Nanobody variants against acetolactate synthase from Jannaschia

The target is acetolactate synthase from Jannaschia, possibly one domain of it: MIRVAALLLAVATPVVAQETIPSGQALVLWEVMWERIEGGGTQAVLRFIAPGVAREGGTVGPEAALTDLDWLCATHAVPLSRLPAARADSVVITMMDRPVPRGVTDPDATQYFGLYTIENGECSPEDY

The starting nanobody, the first baseline, numbered straight along its chain: EVQLVESGGGLVQAGGSLRLSCVASGITISNNIMAWYRQPPGNERDWVATIVYKLTFYADSVKGRFTVSRDNAKNTLYLQMNSLEPEDTATYYCWDDNNRIWGQGTLVTVSS

Structures and binding effects alike are computed, not measured: a model generates each interface, and the binding effect is predicted by scoring it.

1. What happens when two neighbors in the binder's CDR1 both become basic, S30K + N31R? In the baseline, S30 has no steady contact with the target, while N31 rests against D127, an acidic loop residue near the target's C-terminus. Prediction: the variant is predicted to bind much more weakly, and the baseline stays as it is. The model finds no placement it can trust, so no new contacts can be read for K30 or R31. Basic side chains beside an acidic residue sound reasonable on charge alone, so the contacts leave this result unexplained.

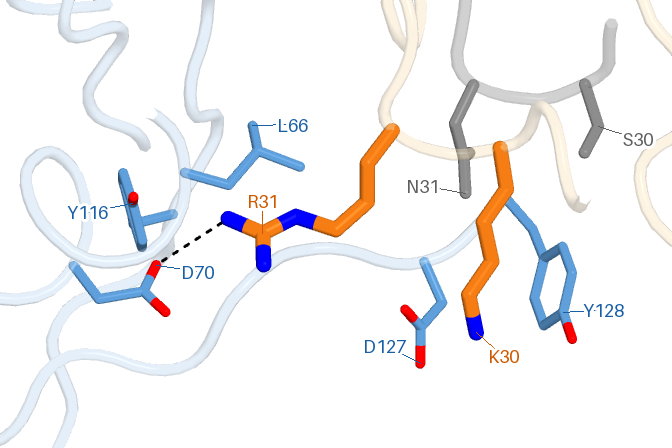
Close-up of S30K and N31R, with the old side chains gray, the new ones orange and target residues L66, D70, Y116, D127 and Y128 blue. Throughout, dashed lines are the polar contacts of just the one model drawn; the text follows the consensus of the predictions, so the two can differ.

2. Can proline stand in for an aromatic ring in CDR2? The swap is F57P. The binder's F57 lies against R102 and G103, in a loop of the target. Prediction: this swap is predicted to be very harmful, and the baseline is unchanged. P57 has no reliable modelled position at the interface. A likely reason is that proline is smaller and has no aromatic ring, so it offers less surface to R102 and G103.

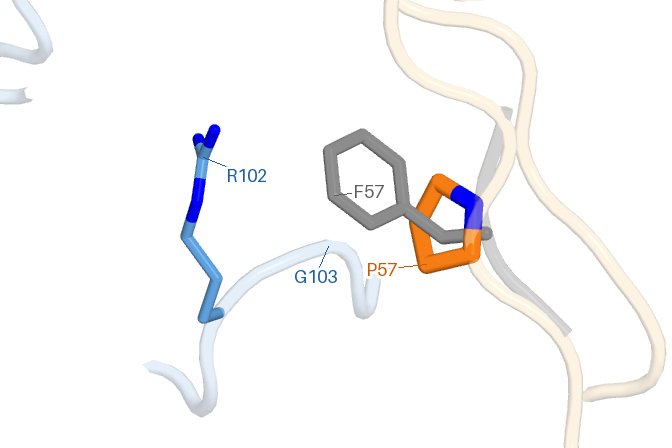
Close-up of F57P, laid onto the earlier design's pose, with target residues R102 and G103.

3. Does an acid in CDR3 matter for its charge, or would a neutral, longer side chain do? The swap is D97Q. The binder's D97 touches T105, a loop residue of the target. Prediction: the variant ranks far worse, so D97 stays in the baseline. The modelled interface is too uncertain to show where Q97 goes. Glutamine is polar and could in principle suit a threonine, so the contacts give no clear reason for the drop.

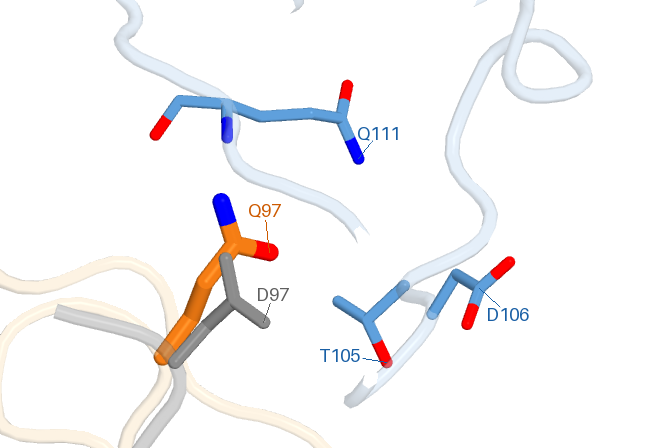
Close-up of D97Q, laid onto the earlier design's pose, with target residues T105, D106 and Q111.

4. How much does one greasy side chain in CDR2 count for? The swap is L55S. The binder's L55 sits against V92, a hydrophobic residue on a target strand. Prediction: the swap is predicted to be strongly deleterious, and the baseline keeps L55. No dependable contact can be assigned to S55. The probable cause is polarity and size: serine is smaller and more polar than leucine, a poor match for valine.

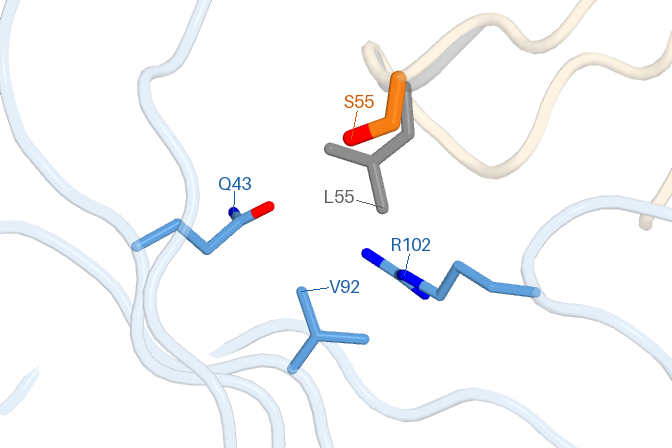
Close-up of L55S, laid onto the earlier design's pose, with target residues Q43, V92 and R102.

5. What if all three CDRs change at once, by I33F + Y53L + R100Y? In CDR1, I33 touches Q111 and F113 on a target strand. In CDR2, Y53 reaches F113, L115, E126 and D127. In CDR3, R100 lies against R55 and P107 and hydrogen-bonds to the backbone of P107 and A109, although its positive charge is close to that of R55. Prediction: the variant is far inferior by the score, and the baseline holds. None of the three new residues settles into a credible contact. One possible factor is the loss of arginine's hydrogen bonds, but the swaps come together and no single one can be blamed.

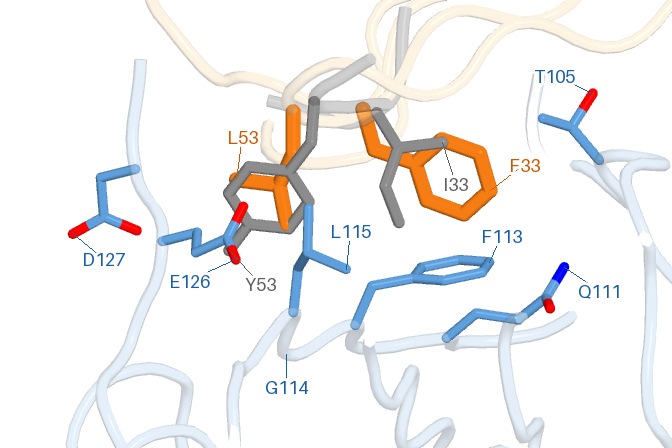
Close-up of I33F and Y53L, with target residues T105, Q111, F113, G114, L115, E126 and D127.

6. Can two hydrophobic CDR2 residues be trimmed or stiffened together? The variant is V52A + L55P. The binder's V52 touches F113, and L55 touches V92, so both face hydrophobic strand residues of the target. Prediction: the pair is predicted to bind much more weakly, and neither swap is kept. The model offers no firm position for A52 or P55. Less hydrophobic surface is a plausible reason, though this variant cannot divide the loss between the two positions.

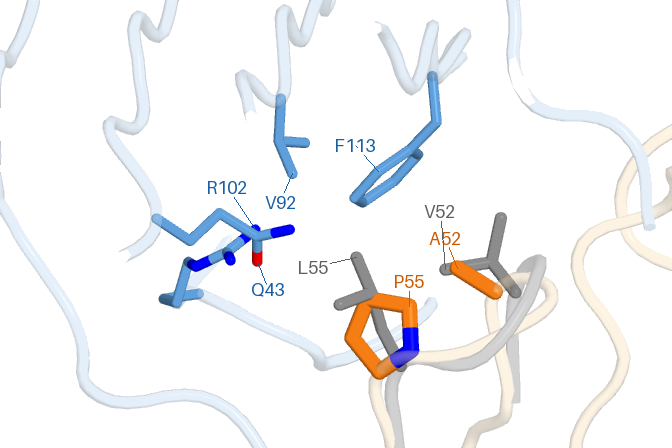
Close-up of V52A and L55P, laid onto the earlier design's pose, with target residues Q43, V92, R102 and F113.

7. At the end of CDR1, does a small residue tolerate replacement by a rigid one? The swap is A35P. The binder's A35 makes a small contact with the target's T105. Prediction: the variant ranks far worse, and A35 remains. P35 gets no trustworthy placement against the target. Perhaps the trouble lies within the binder, since proline restricts the backbone and cannot donate a backbone hydrogen bond.

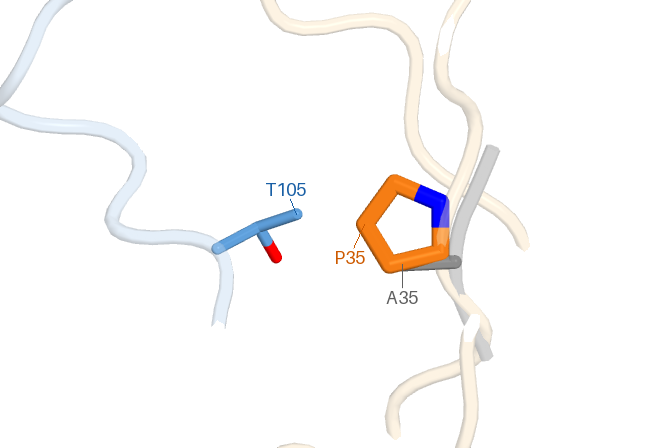
Close-up of A35P, laid onto the earlier design's pose, with target residue T105.

8. If the same position is given bulk instead, does the larger surface help? The swap is A35W, again replacing the alanine that touches T105. Prediction: it is predicted to be severely harmful, and the baseline still carries A35. Once more the model cannot settle on an interface, so W35 has no contacts to report. Size is the likely problem: tryptophan is far larger than alanine and may not fit where so small a side chain meets the target.

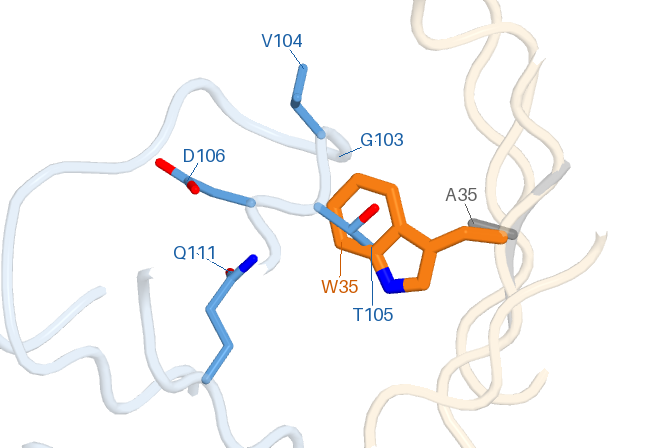
Close-up of A35W, laid onto the earlier design's pose, with target residues G103, V104, T105, D106 and Q111.

9. What does CDR1 do with a new aromatic residue and a new basic one, I29F + N31R? The binder's I29 has no steady contact with the target; N31 touches D127. Prediction: the variant is predicted to bind more tightly and becomes the new baseline. Curiously, neither F29 nor R31 makes a steady contact with the target. The recorded change is at Y53, which gives up D127 and takes up Y128 beside it. That small shift does not explain the gain, and the two swaps are not separated.

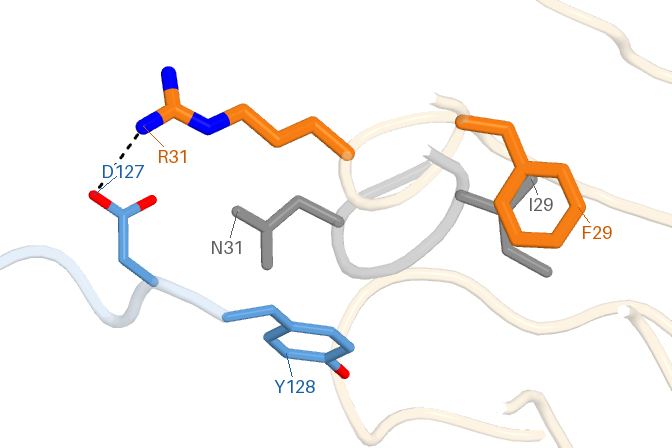
Close-up of I29F and N31R, with target residues D127 and Y128.

10. Does D97Q fare any differently now that F29 and R31 are in place? In this baseline, D97 touches T105, and its own backbone hydrogen-bonds to R55. Prediction: the swap is predicted to be beneficial, and Q97 is carried forward. Q97 keeps T105, adds Q111 and hydrogen-bonds to the backbone of D106 and A109. Elsewhere, the binder's R31 forms a salt bridge with D70, while L55 moves from V92 to F113. Glutamine's longer, neutral side chain probably favors the new hydrogen bonds. The same swap does badly in the starting design, so its value seems to depend on the rest of the binder.

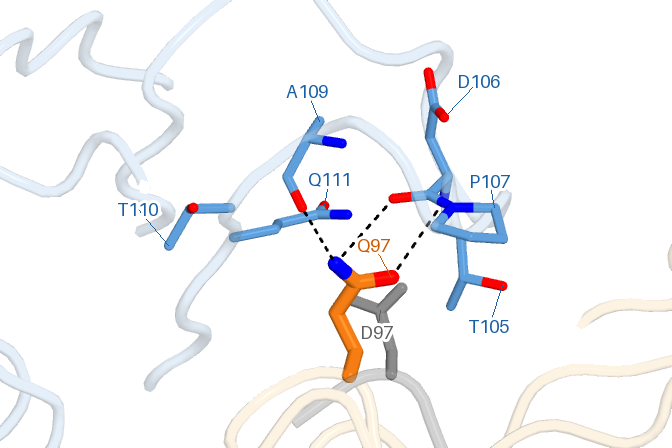
Close-up of D97Q, with target residues T105, D106, P107, A109, T110 and Q111.

11. Would a large aromatic serve better than a basic residue in CDR3? The swap is R100W. The binder's R100 touches R55 and hydrogen-bonds to the backbone of P107 and A109, with the two arginines' like charges close together. Prediction: despite removing that charge clash, the variant is far inferior by the score, and R100 stays. W100 lies against R55, D108 and A109 but makes neither backbone hydrogen bond, and the binder's Y53 loses Y128. The likely cost is polar: tryptophan brings surface but little hydrogen-bonding ability.

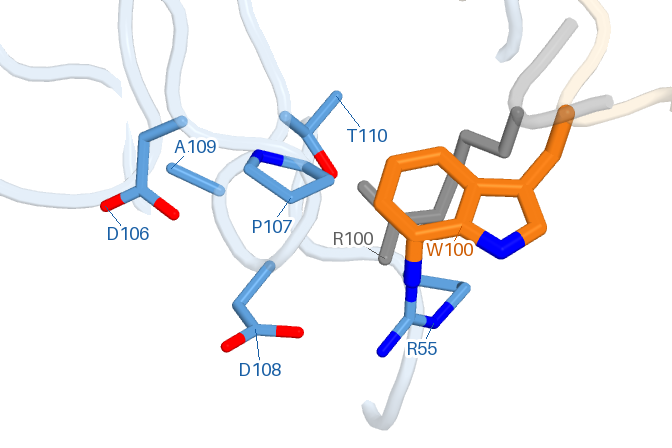
Close-up of R100W, with target residues R55, D106, P107, D108, A109 and T110.

12. How much of a CDR2 tyrosine's work can valine do? The swap is Y53V. The binder's Y53 touches F113, G114, L115 and Y128. Prediction: the variant ranks worse, though not drastically so, and the baseline retains Y53. V53 keeps L115 and meets E126, but loses F113, G114 and Y128. The framework residue N72 also loses its contact and hydrogen bond with Y128. Presumably valine is too small, and lacks the aromatic ring, to cover the same patch.

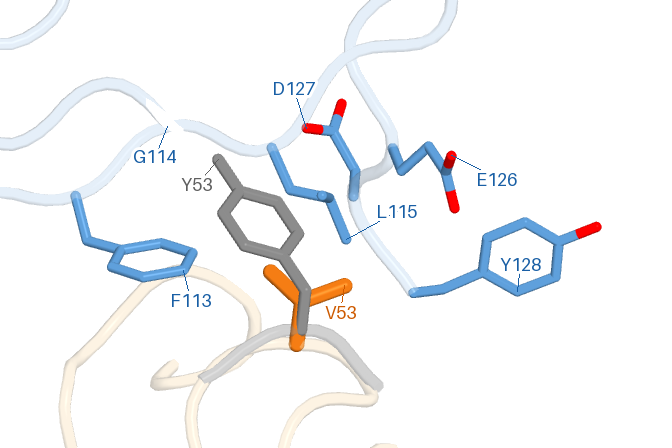
Close-up of Y53V, with target residues F113, G114, L115, E126, D127 and Y128.

13. What comes of adjusting three polar or charged positions together, S30K + K54R + R100H? In CDR1, S30 touches Y128. In CDR2, K54 touches L115 and forms a salt bridge with E126. In CDR3, R100 makes the contacts described two variants earlier, still close to the like charge of R55. Prediction: the combination is superior by the score and becomes the new baseline. K30 forms a salt bridge with D127 and still touches Y128. R54 keeps its salt bridge with E126 and adds hydrogen bonds to Q43 and S90. H100 touches R55 and T110 and keeps the hydrogen bond to the backbone of A109, but not the one to P107. Better-matched charge is a reasonable explanation, but no single swap can claim the gain.

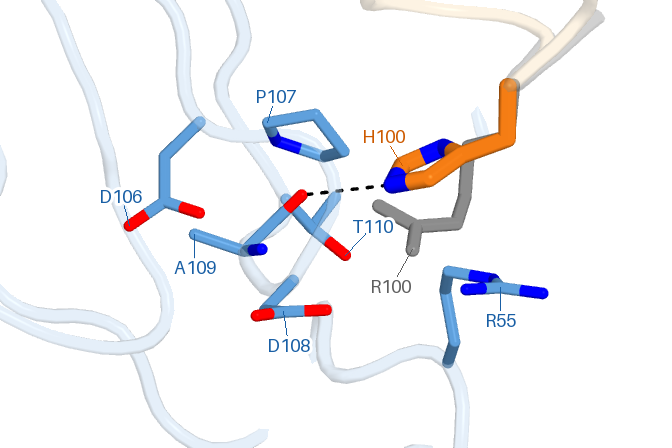
Close-up of R100H, with target residues R55, D106, P107, D108, A109 and T110.

14. Should CDR3 answer R55 with an acid? The variant is N98Y + H100D. The binder's N98 touches Y112; H100 touches R55 and T110 and hydrogen-bonds to the backbone of A109. Prediction: the pair is predicted to be highly deleterious, and the baseline does not move. D100 does form a salt bridge with R55, but the hydrogen bond to A109 is gone. Y98 leaves Y112 for P62. Farther away, K30 loses its salt bridge with D127, and A35 loses T105. One new charge pair apparently does not repay these losses, though the two swaps cannot be told apart.

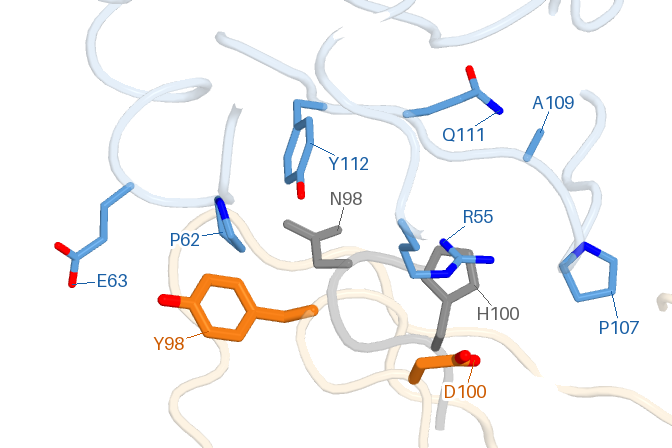
Close-up of N98Y and H100D, with target residues R55, P62, E63, P107, A109, Q111 and Y112.

15. Can CDR2 take a charge at one hydrophobic position and a smaller side chain at another, as in L55K + F57V? The binder's L55 now touches F113, and F57 still lies against R102 and G103. Prediction: the variant is predicted to bind much more weakly, so both original residues stay. Neither K55 nor V57 can be placed with any assurance. Lysine's charge is a likely mismatch for the phenylalanine, but valine's share of the loss is unknown.

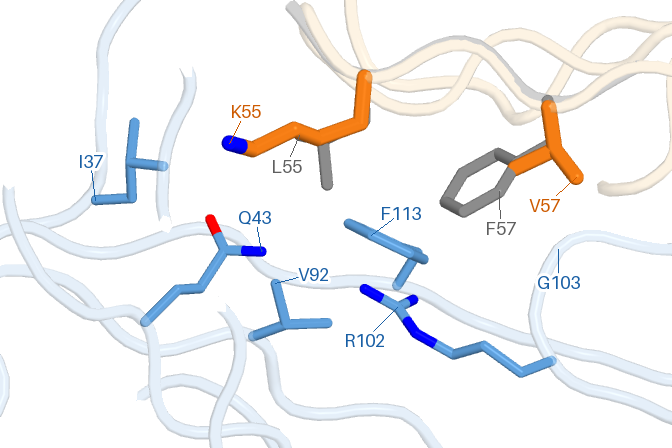
Close-up of L55K and F57V, laid onto the earlier design's pose, with target residues I37, Q43, V92, R102, G103 and F113.

16. What if two earlier swaps are reversed, R31N + Q97D? The binder's R31 touches L66 and forms a salt bridge with D70. Q97 touches T105 and hydrogen-bonds to the backbone of D106 and A109. Prediction: the reversal is predicted to be neutral, and the baseline keeps R31 and Q97. N31 hydrogen-bonds to Y128 instead, and D97 keeps only T105. K30 loses its salt bridge with D127, yet Y53 gains a hydrogen bond to the backbone of F113, and L55 touches V92 again. Gains and losses may roughly cancel.

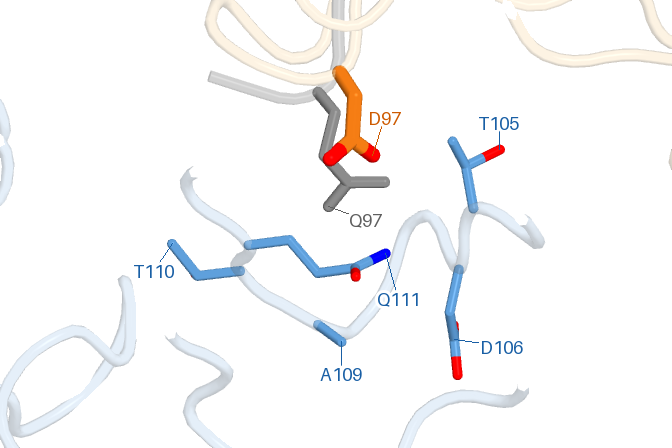
Close-up of Q97D, with target residues T105, D106, A109, T110 and Q111.

17. Can the bulky residues be reshuffled, by Y53M + L55Y + W95M? In CDR2, Y53 covers F113, G114, L115 and Y128, and L55 touches F113. In CDR3, W95 touches T105 and P107. Prediction: the variant ranks far worse, and the baseline stands. The modelled complex is too unsure to credit any of the new residues with a contact. Methionine is hydrophobic but not aromatic, so lost aromatic surface may contribute; the individual effects remain mixed.

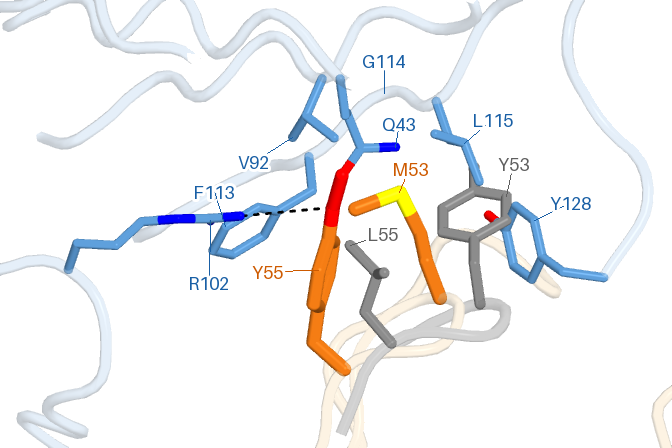
Close-up of Y53M and L55Y, with target residues Q43, V92, R102, F113, G114, L115 and Y128.

18. Does a basic residue in CDR3 work alongside two altered CDR2 positions, L55P + F57L + Q97R? The binder's L55 touches F113, F57 touches R102 and G103, and Q97 touches T105 and hydrogen-bonds to the backbone of D106 and A109. Prediction: the combination is predicted to be very harmful, and none of it is kept. P55, L57 and R97 all lack a believable position on the target. Losing the phenylalanine ring beside R102 may be part of the reason, but the variant does not isolate it.

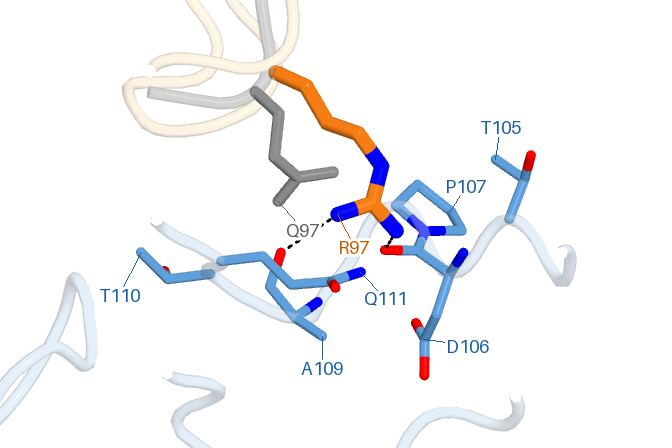
Close-up of Q97R, with target residues T105, D106, P107, A109, T110 and Q111.

19. Since F57 sits beside the basic R102, would an acid do better there? The swap is F57D, at the CDR2 position that touches R102 and G103. Prediction: the variant is far inferior by the score, and F57 remains in the baseline. D57 keeps only a marginal contact with G103 and forms no salt bridge with R102. K30 also loses its salt bridge with D127, and Y37 its hydrogen bond to the backbone of T105. Aspartate, small and charged, probably cannot replace the surface of the phenylalanine ring.

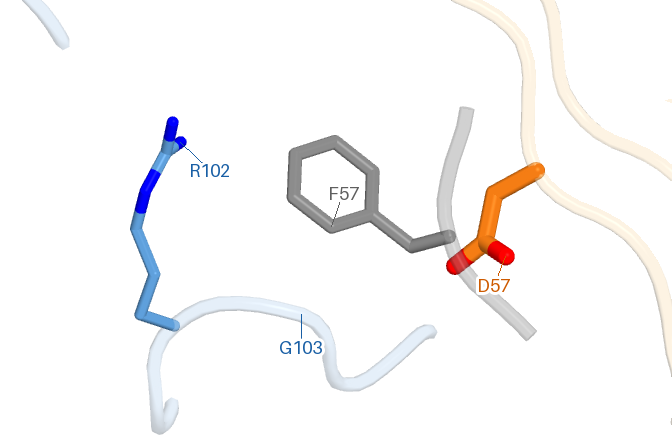
Close-up of F57D, with target residues R102 and G103.

The best design overall is the variant carrying S30K + K54R + R100H on top of I29F + N31R and D97Q. It is predicted to bind much more tightly than the starting nanobody; whether it truly binds is unknown. Its sequence: EVQLVESGGGLVQAGGSLRLSCVASGITFKRNIMAWYRQPPGNERDWVATIVYRLTFYADSVKGRFTVSRDNAKNTLYLQMNSLEPEDTATYYCWDQNNHIWGQGTLVTVSS

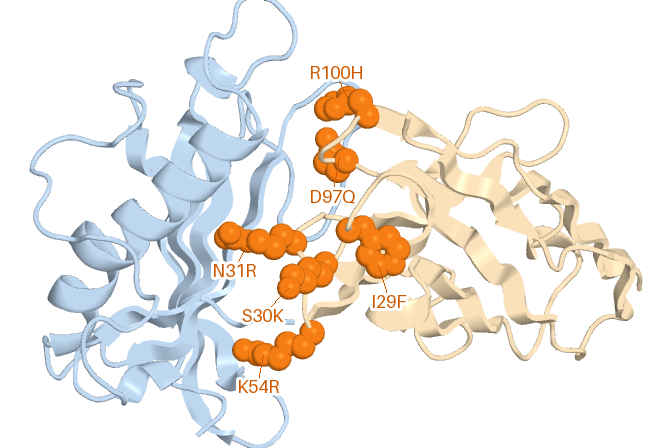
The whole final complex, with the target pale blue, the binder pale orange and the side chains that differ from the start shown as orange spheres.

What does this target want from a binder? The predictions favor a hydrophobic and aromatic center with polar and charged contacts around it. In CDR2, F57 beside R102 and G103 is the steadiest lesson: proline and aspartate each fail alone, and valine and leucine fail in combinations. Position 55 favors leucine, facing V92 or F113; serine fails alone, while proline, lysine and tyrosine fail only in company. Position 53 favors tyrosine, whose ring covers F113, L115 and Y128, and valine alone is a milder loss. Position 35 favors a small residue beside T105, since both proline and tryptophan fail there.

Around that center, the acidic D70, E126 and D127 can pair with basic residues at binder positions 31, 54 and 30. Those swaps arrive in groups, however, and S30K + N31R fails in the starting design, so the setting matters. At position 100, a side chain that hydrogen-bonds to the backbone of A109 seems useful: arginine and histidine do so, while tryptophan, and aspartate alongside N98Y, do not and rank far worse. Position 97 is less settled, because glutamine loses in one setting and wins in another, and returning to aspartate together with R31N changes little. The predictions therefore advise against shrinking or charging the CDR2 center, crowding position 35, or trusting one new salt bridge to pay for contacts lost elsewhere.